A glutamate on the open edge of a strand stands out in this site, offering a binder both a backbone to pair with and a negative charge. It belongs to the HTH dtxR-type domain-containing protein from Candidatus Diapherotrites, and it lies beside a helical surface rich in phenylalanines. The structures and binding outcomes described here all come from computation, and none has been measured.

The target sequence is: MMNIKKDFLNEELQCIIHEKSCENEEMYLKVIYVLEEDGVKPVCSSHIAKALNIALPSVVEMLAKMQKKGLIKYDGRKGVFFKPKGKQTAKKIVRNLRLFEVFFKNELKMKNGEKFACKFEHAVNPEVITALNKFLKNPTKCPHGKIIPK

The starting binder is a nanobody: QVQLQESGGGLVQAGSSLRLACAATGSNFSTILMGWYRQAPGKQRGMVAIISSAGIARYADSVKGRFTISRDNAKNTVYLQMNSLKPEDTATYYCHAYALIRIGGGYVIRGYWGQGTQVTVSS

Modelled complex:
Amino acid sequence: MMNIKKDFLNEELQCIIHEKSCENEEMYLKVIYVLEEDGVKPVCSSHIAKALNIALPSVVEMLAKMQKKGLIKYDGRKGVFFKPKGKQTAKKIVRNLRLFEVFFKNELKMKNGEKFACKFEHAVNPEVITALNKFLKNPTKCPHGKIIPK
Amino acid sequence: QVQLQESGGGLVQAGSSLRLACAATGSNFSTILMGWYRQAPGKQRGMVAIISSAGIARYADSVKGRFTISRDNAKNTVYLQMNSLKPEDTATYYCHAYALIRIGGGYVIRGYWGQGTQVTVSS
Repeated sequence: MMNIKKDFLNEELQCIIHEKSCENEEMYLKVIYVLEEDGVKPVCSSHIAKALNIALPSVVEMLAKMQKKGLIKYDGRKGVFFKPKGKQTAKKIVRNLRLFEVFFKNELKMKNGEKFACKFEHAVNPEVITALNKFLKNPTKCPHGKIIPK
Repeated sequence: QVQLQESGGGLVQAGSSLRLACAATGSNFSTILMGWYRQAPGKQRGMVAIISSAGIARYADSVKGRFTISRDNAKNTVYLQMNSLKPEDTATYYCHAYALIRIGGGYVIRGYWGQGTQVTVSS
């Protein structure tokens, strides 16, 4: 039985679910990372399918592609596990997400502004993200109280 | 899509001033963070100054007190006033912007780079 916390589904996952153009590898890395962080261990294809509201065969197909790229190890019986490359990539993506949550909420002071952060689609430019982190004065947690990965 | 166009580079003597401009053009967008980065031959591209749409700016230590970043939100244009230029300021200066792009009923965030403008400071 999948046991995803209410807060998790209401905040970051709901933003991800509504982003149709994010059916790519980046969206899967974000979802797997956040599910693991919230204690879903092991993450199974059914958890991902439910979180993304997409058909299970589509999830399985993408997980196979991600395994071929060396991002994850996927076993239909044992679940999904990050490989080192995949974990590092996911951390960078989640770092960007949570830095933008801080930017929208705290710097721009937009009502519900943090919900725009999940619209981030482009690859990380390390020098720009470093500048953003410095701009925000090195935040350690996002507005949802989750740790910003290093 | 958004395009960034830098202008204002050139060759100047040490101690002189230059003003760079970067205009963002396109449809259905707004810029939320803009800035200037520079790259000298053989070095990594590094931040010079960034400014948010709310007008809050940050600077690299090497340019504090000499450079001032500003923006005109109506024109989607960012400026870099560079005073007391030194030979070590010689670099290609790139504009970067994060923009919210309106698509259908939602948004995406995308980063954009300009093509760069050369600043050369002779002694």

Residues are numbered sequentially along each chain, with no antibody numbering scheme, which makes that glutamate target Glu121. The binder's third variable loop, CDR3, pairs with its strand, while CDR1 meets target Phe103 and Phe104, CDR2 meets target Glu107 and Phe135, and the framework covers target Glu127, Val128 and Ala131. Each step alters the parent sequence, meaning the best binder design so far, and is judged against it.

What happens when p.Ala54Gly removes a methyl group from CDR2? The substitution is predicted to weaken binding. Binder Ala54 has no lasting contact with the target, yet the variant cannot be placed reliably. The contacts do not explain this, although glycine may make the loop too flexible.

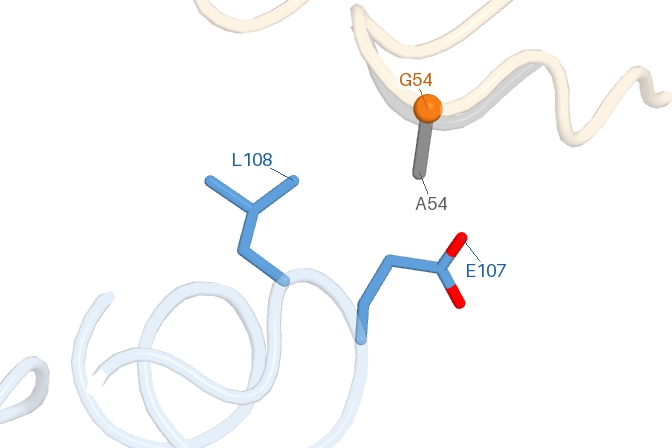
The p.Ala54Gly substitution near target Glu107 and Leu108, with the old side chain in gray, the new in orange and target residues in blue. These views use one predicted model apiece and draw its polar contacts as dashes; the discussion ignores those that don't recur across predictions.

How does an aromatic ring fare in place of a charge, with p.Arg110Tyr in CDR3? It is expected to hurt. Binder Arg110 forms a salt bridge with target Glu121 and rests against target His122, whereas the variant finds no convincing binding position. Neutral tyrosine cannot supply that charge pair, a likely reason for the loss.

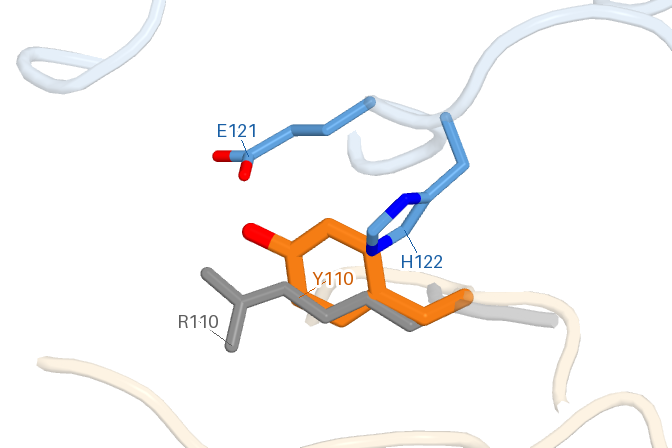
The p.Arg110Tyr substitution beside target Glu121 and His122.

What follows when p.Tyr98Gly strips a side chain from CDR3? Predicted binding weakens. The ring of binder Tyr98 sits among target Phe100, Phe120 and Val128, and without it the complex is poorly defined. Glycine presumably leaves this hydrophobic patch uncovered.

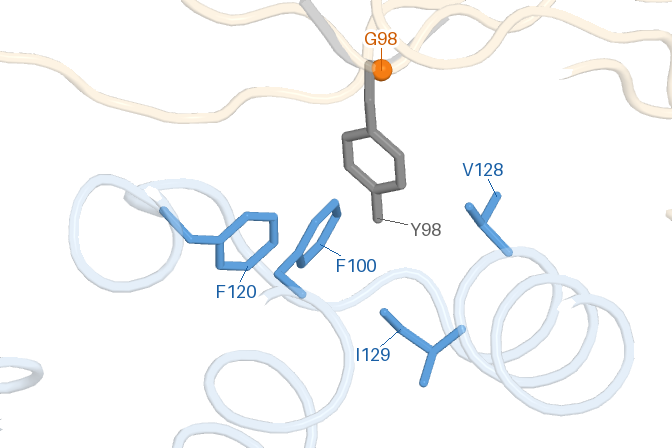
The p.Tyr98Gly substitution among target Phe100, Phe120, Val128 and Ile129.

Does the CDR2 pair p.Ser52Asn + p.Ala57Thr help or hurt? Together they are expected to hurt. Binder Ser52 hydrogen-bonds to target Glu107 and touches target Phe135, while binder Ala57 makes no consistent contact. The variant has no dependable placement. Asparagine may fit the serine's space badly, but the two substitutions cannot be judged separately.

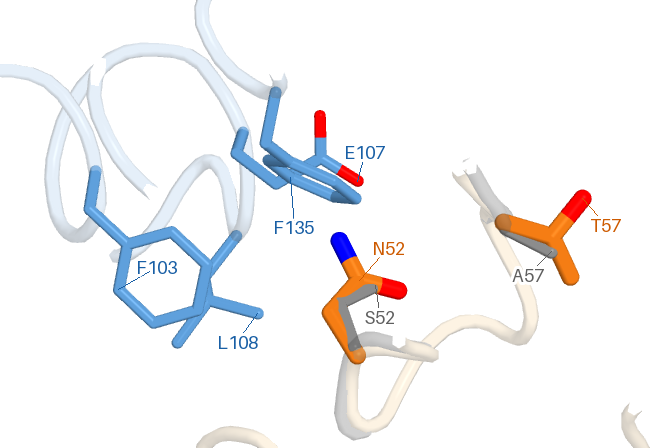
The p.Ser52Asn + p.Ala57Thr pair with target Phe103, Glu107, Leu108 and Phe135.

What difference does a hydroxyl make, when p.Tyr107Phe removes one from CDR3? Its removal is predicted to weaken binding. Binder Tyr107 lies against target Phe116, and although phenylalanine keeps the ring, the variant's position on the target is uncertain. That ring contact alone does not account for the result.

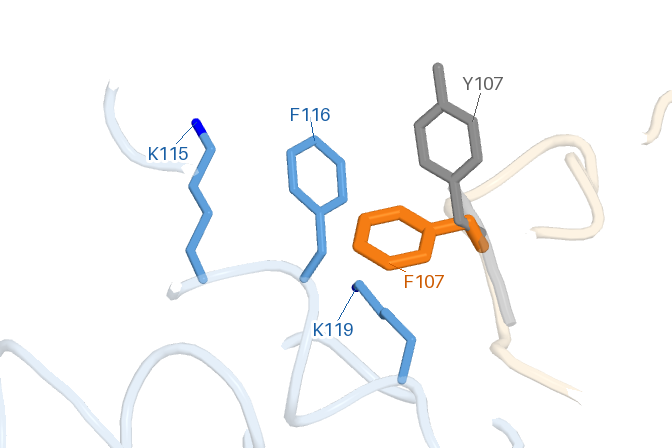
The p.Tyr107Phe substitution near target Lys115, Phe116 and Lys119.

How does exchanging one positive charge for another, p.Arg110Lys, turn out? Weaker binding is predicted. The parent sequence has binder Arg110 engaging target Glu121 and His122, but lysine yields no trustworthy arrangement. With tyrosine also disfavored, the inference is that arginine's reach and flat, hydrogen-bonding tip matter beyond its charge.

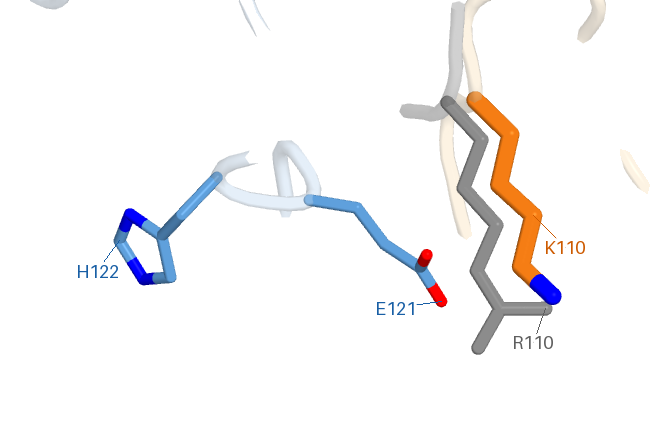
The p.Arg110Lys substitution beside target Glu121 and His122.

What does a larger, hydrophobic side chain do in CDR2, with p.Ser53Ile? This substitution is expected to hurt. Binder Ser53 only grazes target Leu108. Isoleucine could suit a leucine neighbor in principle, but no clear binding mode emerges, perhaps because the loop cannot accommodate its branched bulk.

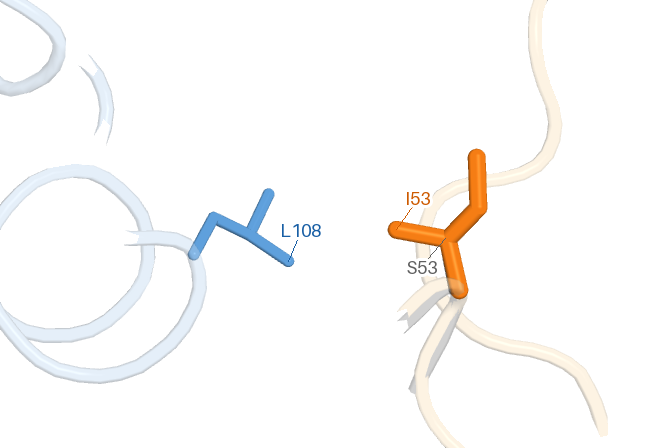
The p.Ser53Ile substitution next to target Leu108.

How does CDR3 respond to p.Tyr98Ser + p.Gly111Ala? The pair is predicted to weaken binding, so the starting design remains the parent sequence. Binder Tyr98 contacts target Phe100, Phe120 and Val128, and binder Gly111 brushes target His122, while the variant's contacts are unresolved. Losing the ring is a plausible cause, given p.Tyr98Gly, but the alanine's share is unknown.

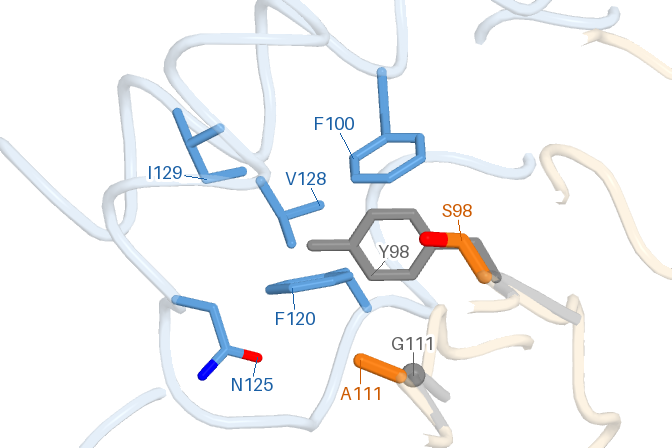
The p.Tyr98Ser + p.Gly111Ala pair with target Phe100, Phe120, Asn125, Val128 and Ile129.

How does the same loop respond to p.Ile101Val + p.Gly111Ser? The pair is predicted to strengthen binding greatly, and both substitutions enter the parent sequence. Binder position 101 has no regular target contact before or after, whereas binder Ser111 settles against target Ala123 where glycine merely skimmed target His122.

Elsewhere, binder Tyr98 trades target Phe120 for Ala123, binder Leu33 gains target Phe135, and binder Val108 gains target Lys119. The loop may be seating more snugly, though neither substitution can take the credit alone.

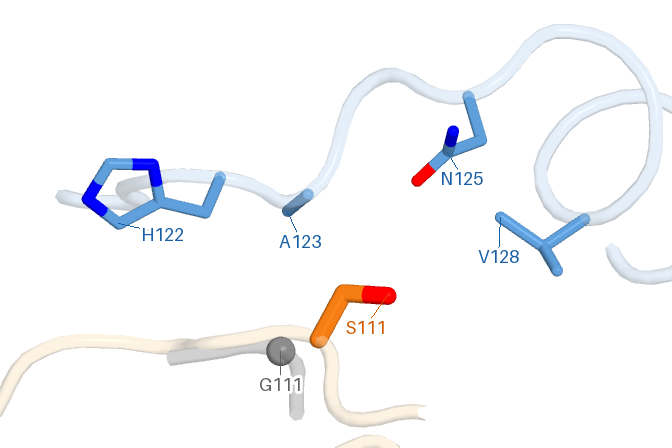
The p.Gly111Ser substitution among target His122, Ala123, Asn125 and Val128.

What comes of p.Leu33Asp + p.Gly105Ala, in CDR1 and CDR3 respectively? The combination is expected to hurt badly. Binder Leu33 nestles against target Phe103 and Phe135, but the variant docks differently, with its Asp33 forming a salt bridge to target Lys50. Binder Gly105 lightly touches target Lys20, and its alanine replacement has no stable partner. A charge probably suits the two aromatic rings poorly, although this step does not isolate it.

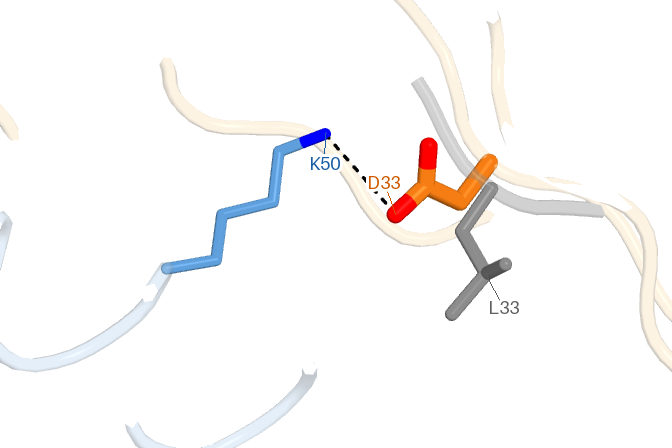
The p.Leu33Asp substitution with target Lys50.

What if p.Ile56Asn puts a polar side chain into CDR2? It is expected to help, and it is carried forward. Binder Ile56 leans on target Glu107 and Phe135. Asparagine gives up the ring contact but stays against the glutamate and hydrogen-bonds to it, which suggests that an amide is the better neighbor for this carboxylate. Binder Ser52 also draws against target Glu107, while binder Arg58 gains contact with target Lys134 and is no longer near the like charge of target Lys137.

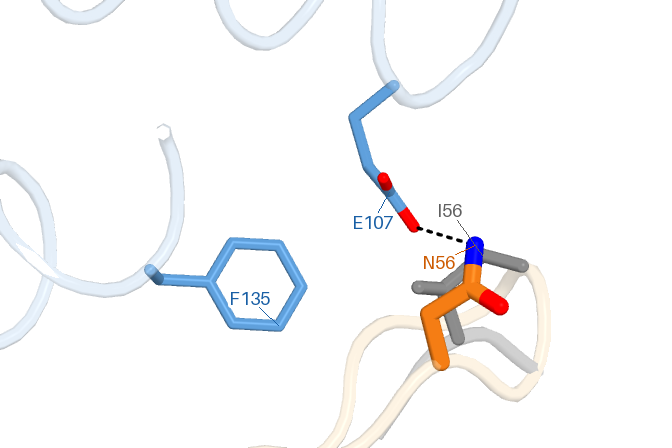
The p.Ile56Asn substitution beside target Glu107 and Phe135.

How does a branched hydrocarbon compare with a ring, in p.Tyr98Ile? Predicted binding is about the same, and the parent sequence keeps tyrosine. Binder Tyr98 now contacts target Phe100, Ala123 and Val128 and hydrogen-bonds to the backbone of that alanine. Isoleucine meets target Val128 and Ala131 instead, as the binder shifts.

Binder Tyr37 loses target Glu127, Val128 and Ala131, but binder Leu33 and Met47 gain target Ala131 and Lys134 respectively, and binder Arg58 hydrogen-bonds to the backbone of target Phe135. The gains and losses seem to cancel.

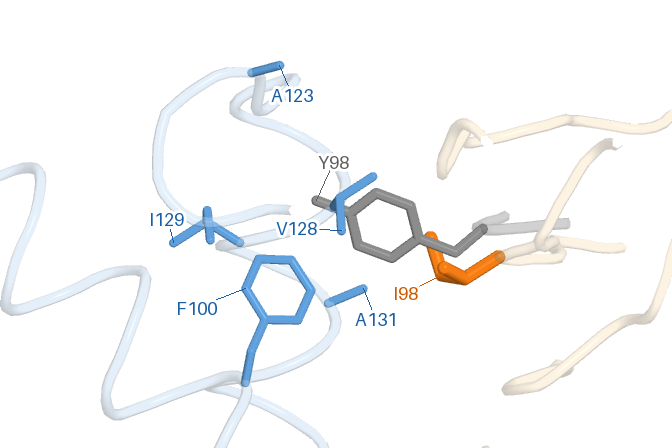
The p.Tyr98Ile substitution among target Phe100, Ala123, Val128, Ile129 and Ala131.

What does a ring bring to CDR2, with p.Ser52Tyr? It is predicted to weaken binding sharply. Binder Ser52 tucks against target Phe103, Glu107 and Phe135 and hydrogen-bonds to the glutamate, while the variant reaches no credible fit. Tyrosine retains a hydroxyl but holds it much farther out, and is probably too large for this space.

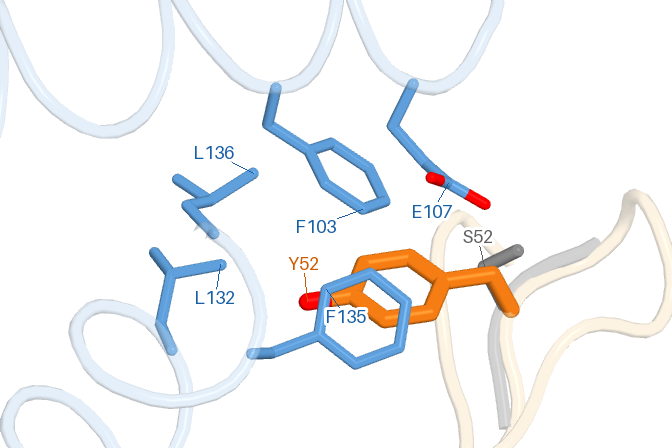
The p.Ser52Tyr substitution with target Phe103, Glu107, Leu132, Phe135 and Leu136.

What does a negative charge do in CDR3, with p.Gly106Asp? Binding is expected to stay essentially unchanged, and the substitution is not kept. Binder Gly106 has no persistent contact, whereas aspartate forms a salt bridge with target Lys119, and binder Arg58 loses its packing against target Lys134. The new charge pair may do little more than repay the cost of shedding water.

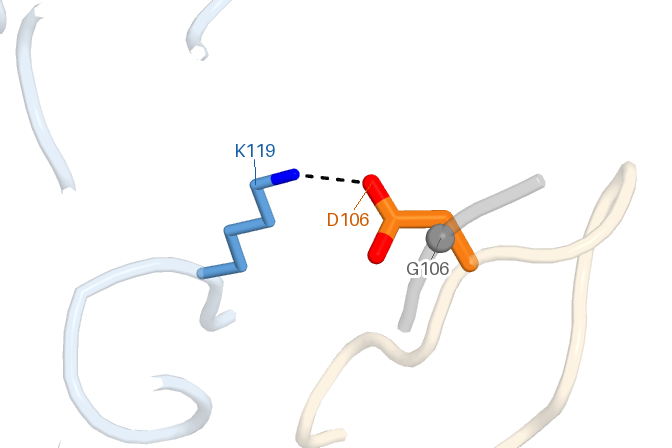
The p.Gly106Asp substitution next to target Lys119.

How does a long, charged side chain fare in CDR3, with p.Tyr98Arg? It is expected to hurt severely. Binder Tyr98 covers target Phe100, Ala123 and Val128 and bonds to the alanine's backbone, but the arginine variant cannot be positioned with confidence. Since isoleucine is tolerated and glycine is disfavored, this pocket appears to want uncharged, largely hydrophobic bulk.

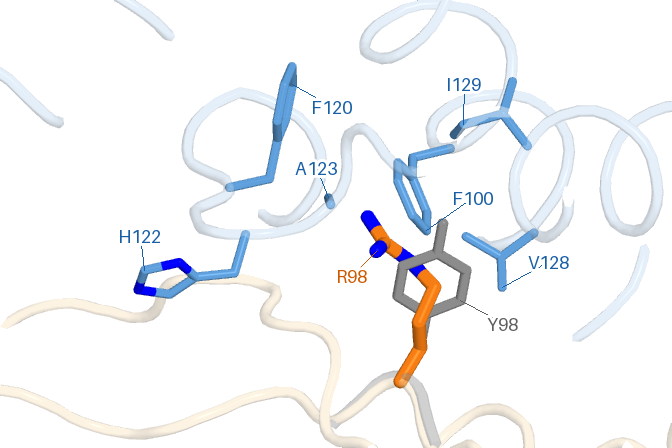
The p.Tyr98Arg substitution among target Phe100, Phe120, His122, Ala123, Val128 and Ile129.

The best design overall carries p.Ile56Asn + p.Ile101Val + p.Gly111Ser. It is predicted to bind far better than the starting nanobody, with moderate confidence in the modelled interface.

Its sequence is: QVQLQESGGGLVQAGSSLRLACAATGSNFSTILMGWYRQAPGKQRGMVAIISSAGNARYADSVKGRFTISRDNAKNTVYLQMNSLKPEDTATYYCHAYALVRIGGGYVIRSYWGQGTQVTVSS

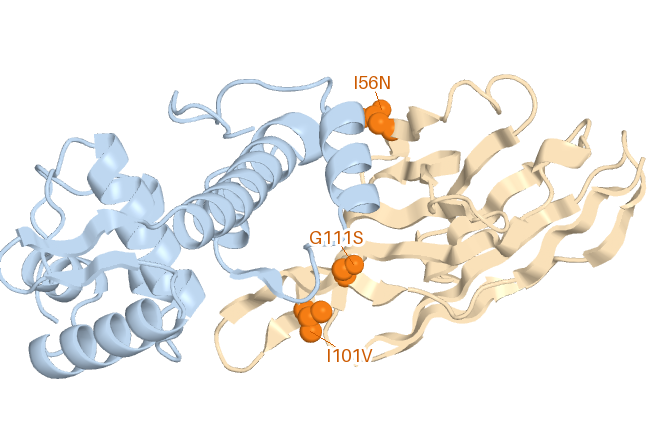
The whole final complex, with the target in pale blue, the binder in pale orange and side chains that differ from the start as orange spheres.

What, then, does this target want? The predictions favor a hydrophobic center, with binder Ile32, Leu33, Ile50, Tyr98, Leu100, Tyr107 and Ile109 covering the target's phenylalanines. Binder position 98 accepts tyrosine or isoleucine, while position 107 prefers tyrosine to phenylalanine. Along the strand, binder Ile109 pairs with the backbone of target Lys119 and Glu121, and binder Arg110 is the preferred partner for that glutamate's charge. The framework contributes too, with Tyr37 and Trp113 on target Glu127 and Val128, and binder Arg45 bridging to target Glu127.

Around that center, the predictions favor compact polar side chains: binder Ser52 and Asn56 hydrogen-bonding to target Glu107, and binder Ser111, introduced together with Val101, which ends up against target His122. They disfavor charge or an empty space against the aromatic surface, bulk at binder positions 52 and 53, glycine at 54, and lysine or tyrosine at 110. An added salt bridge to target Lys119 brings no predicted gain.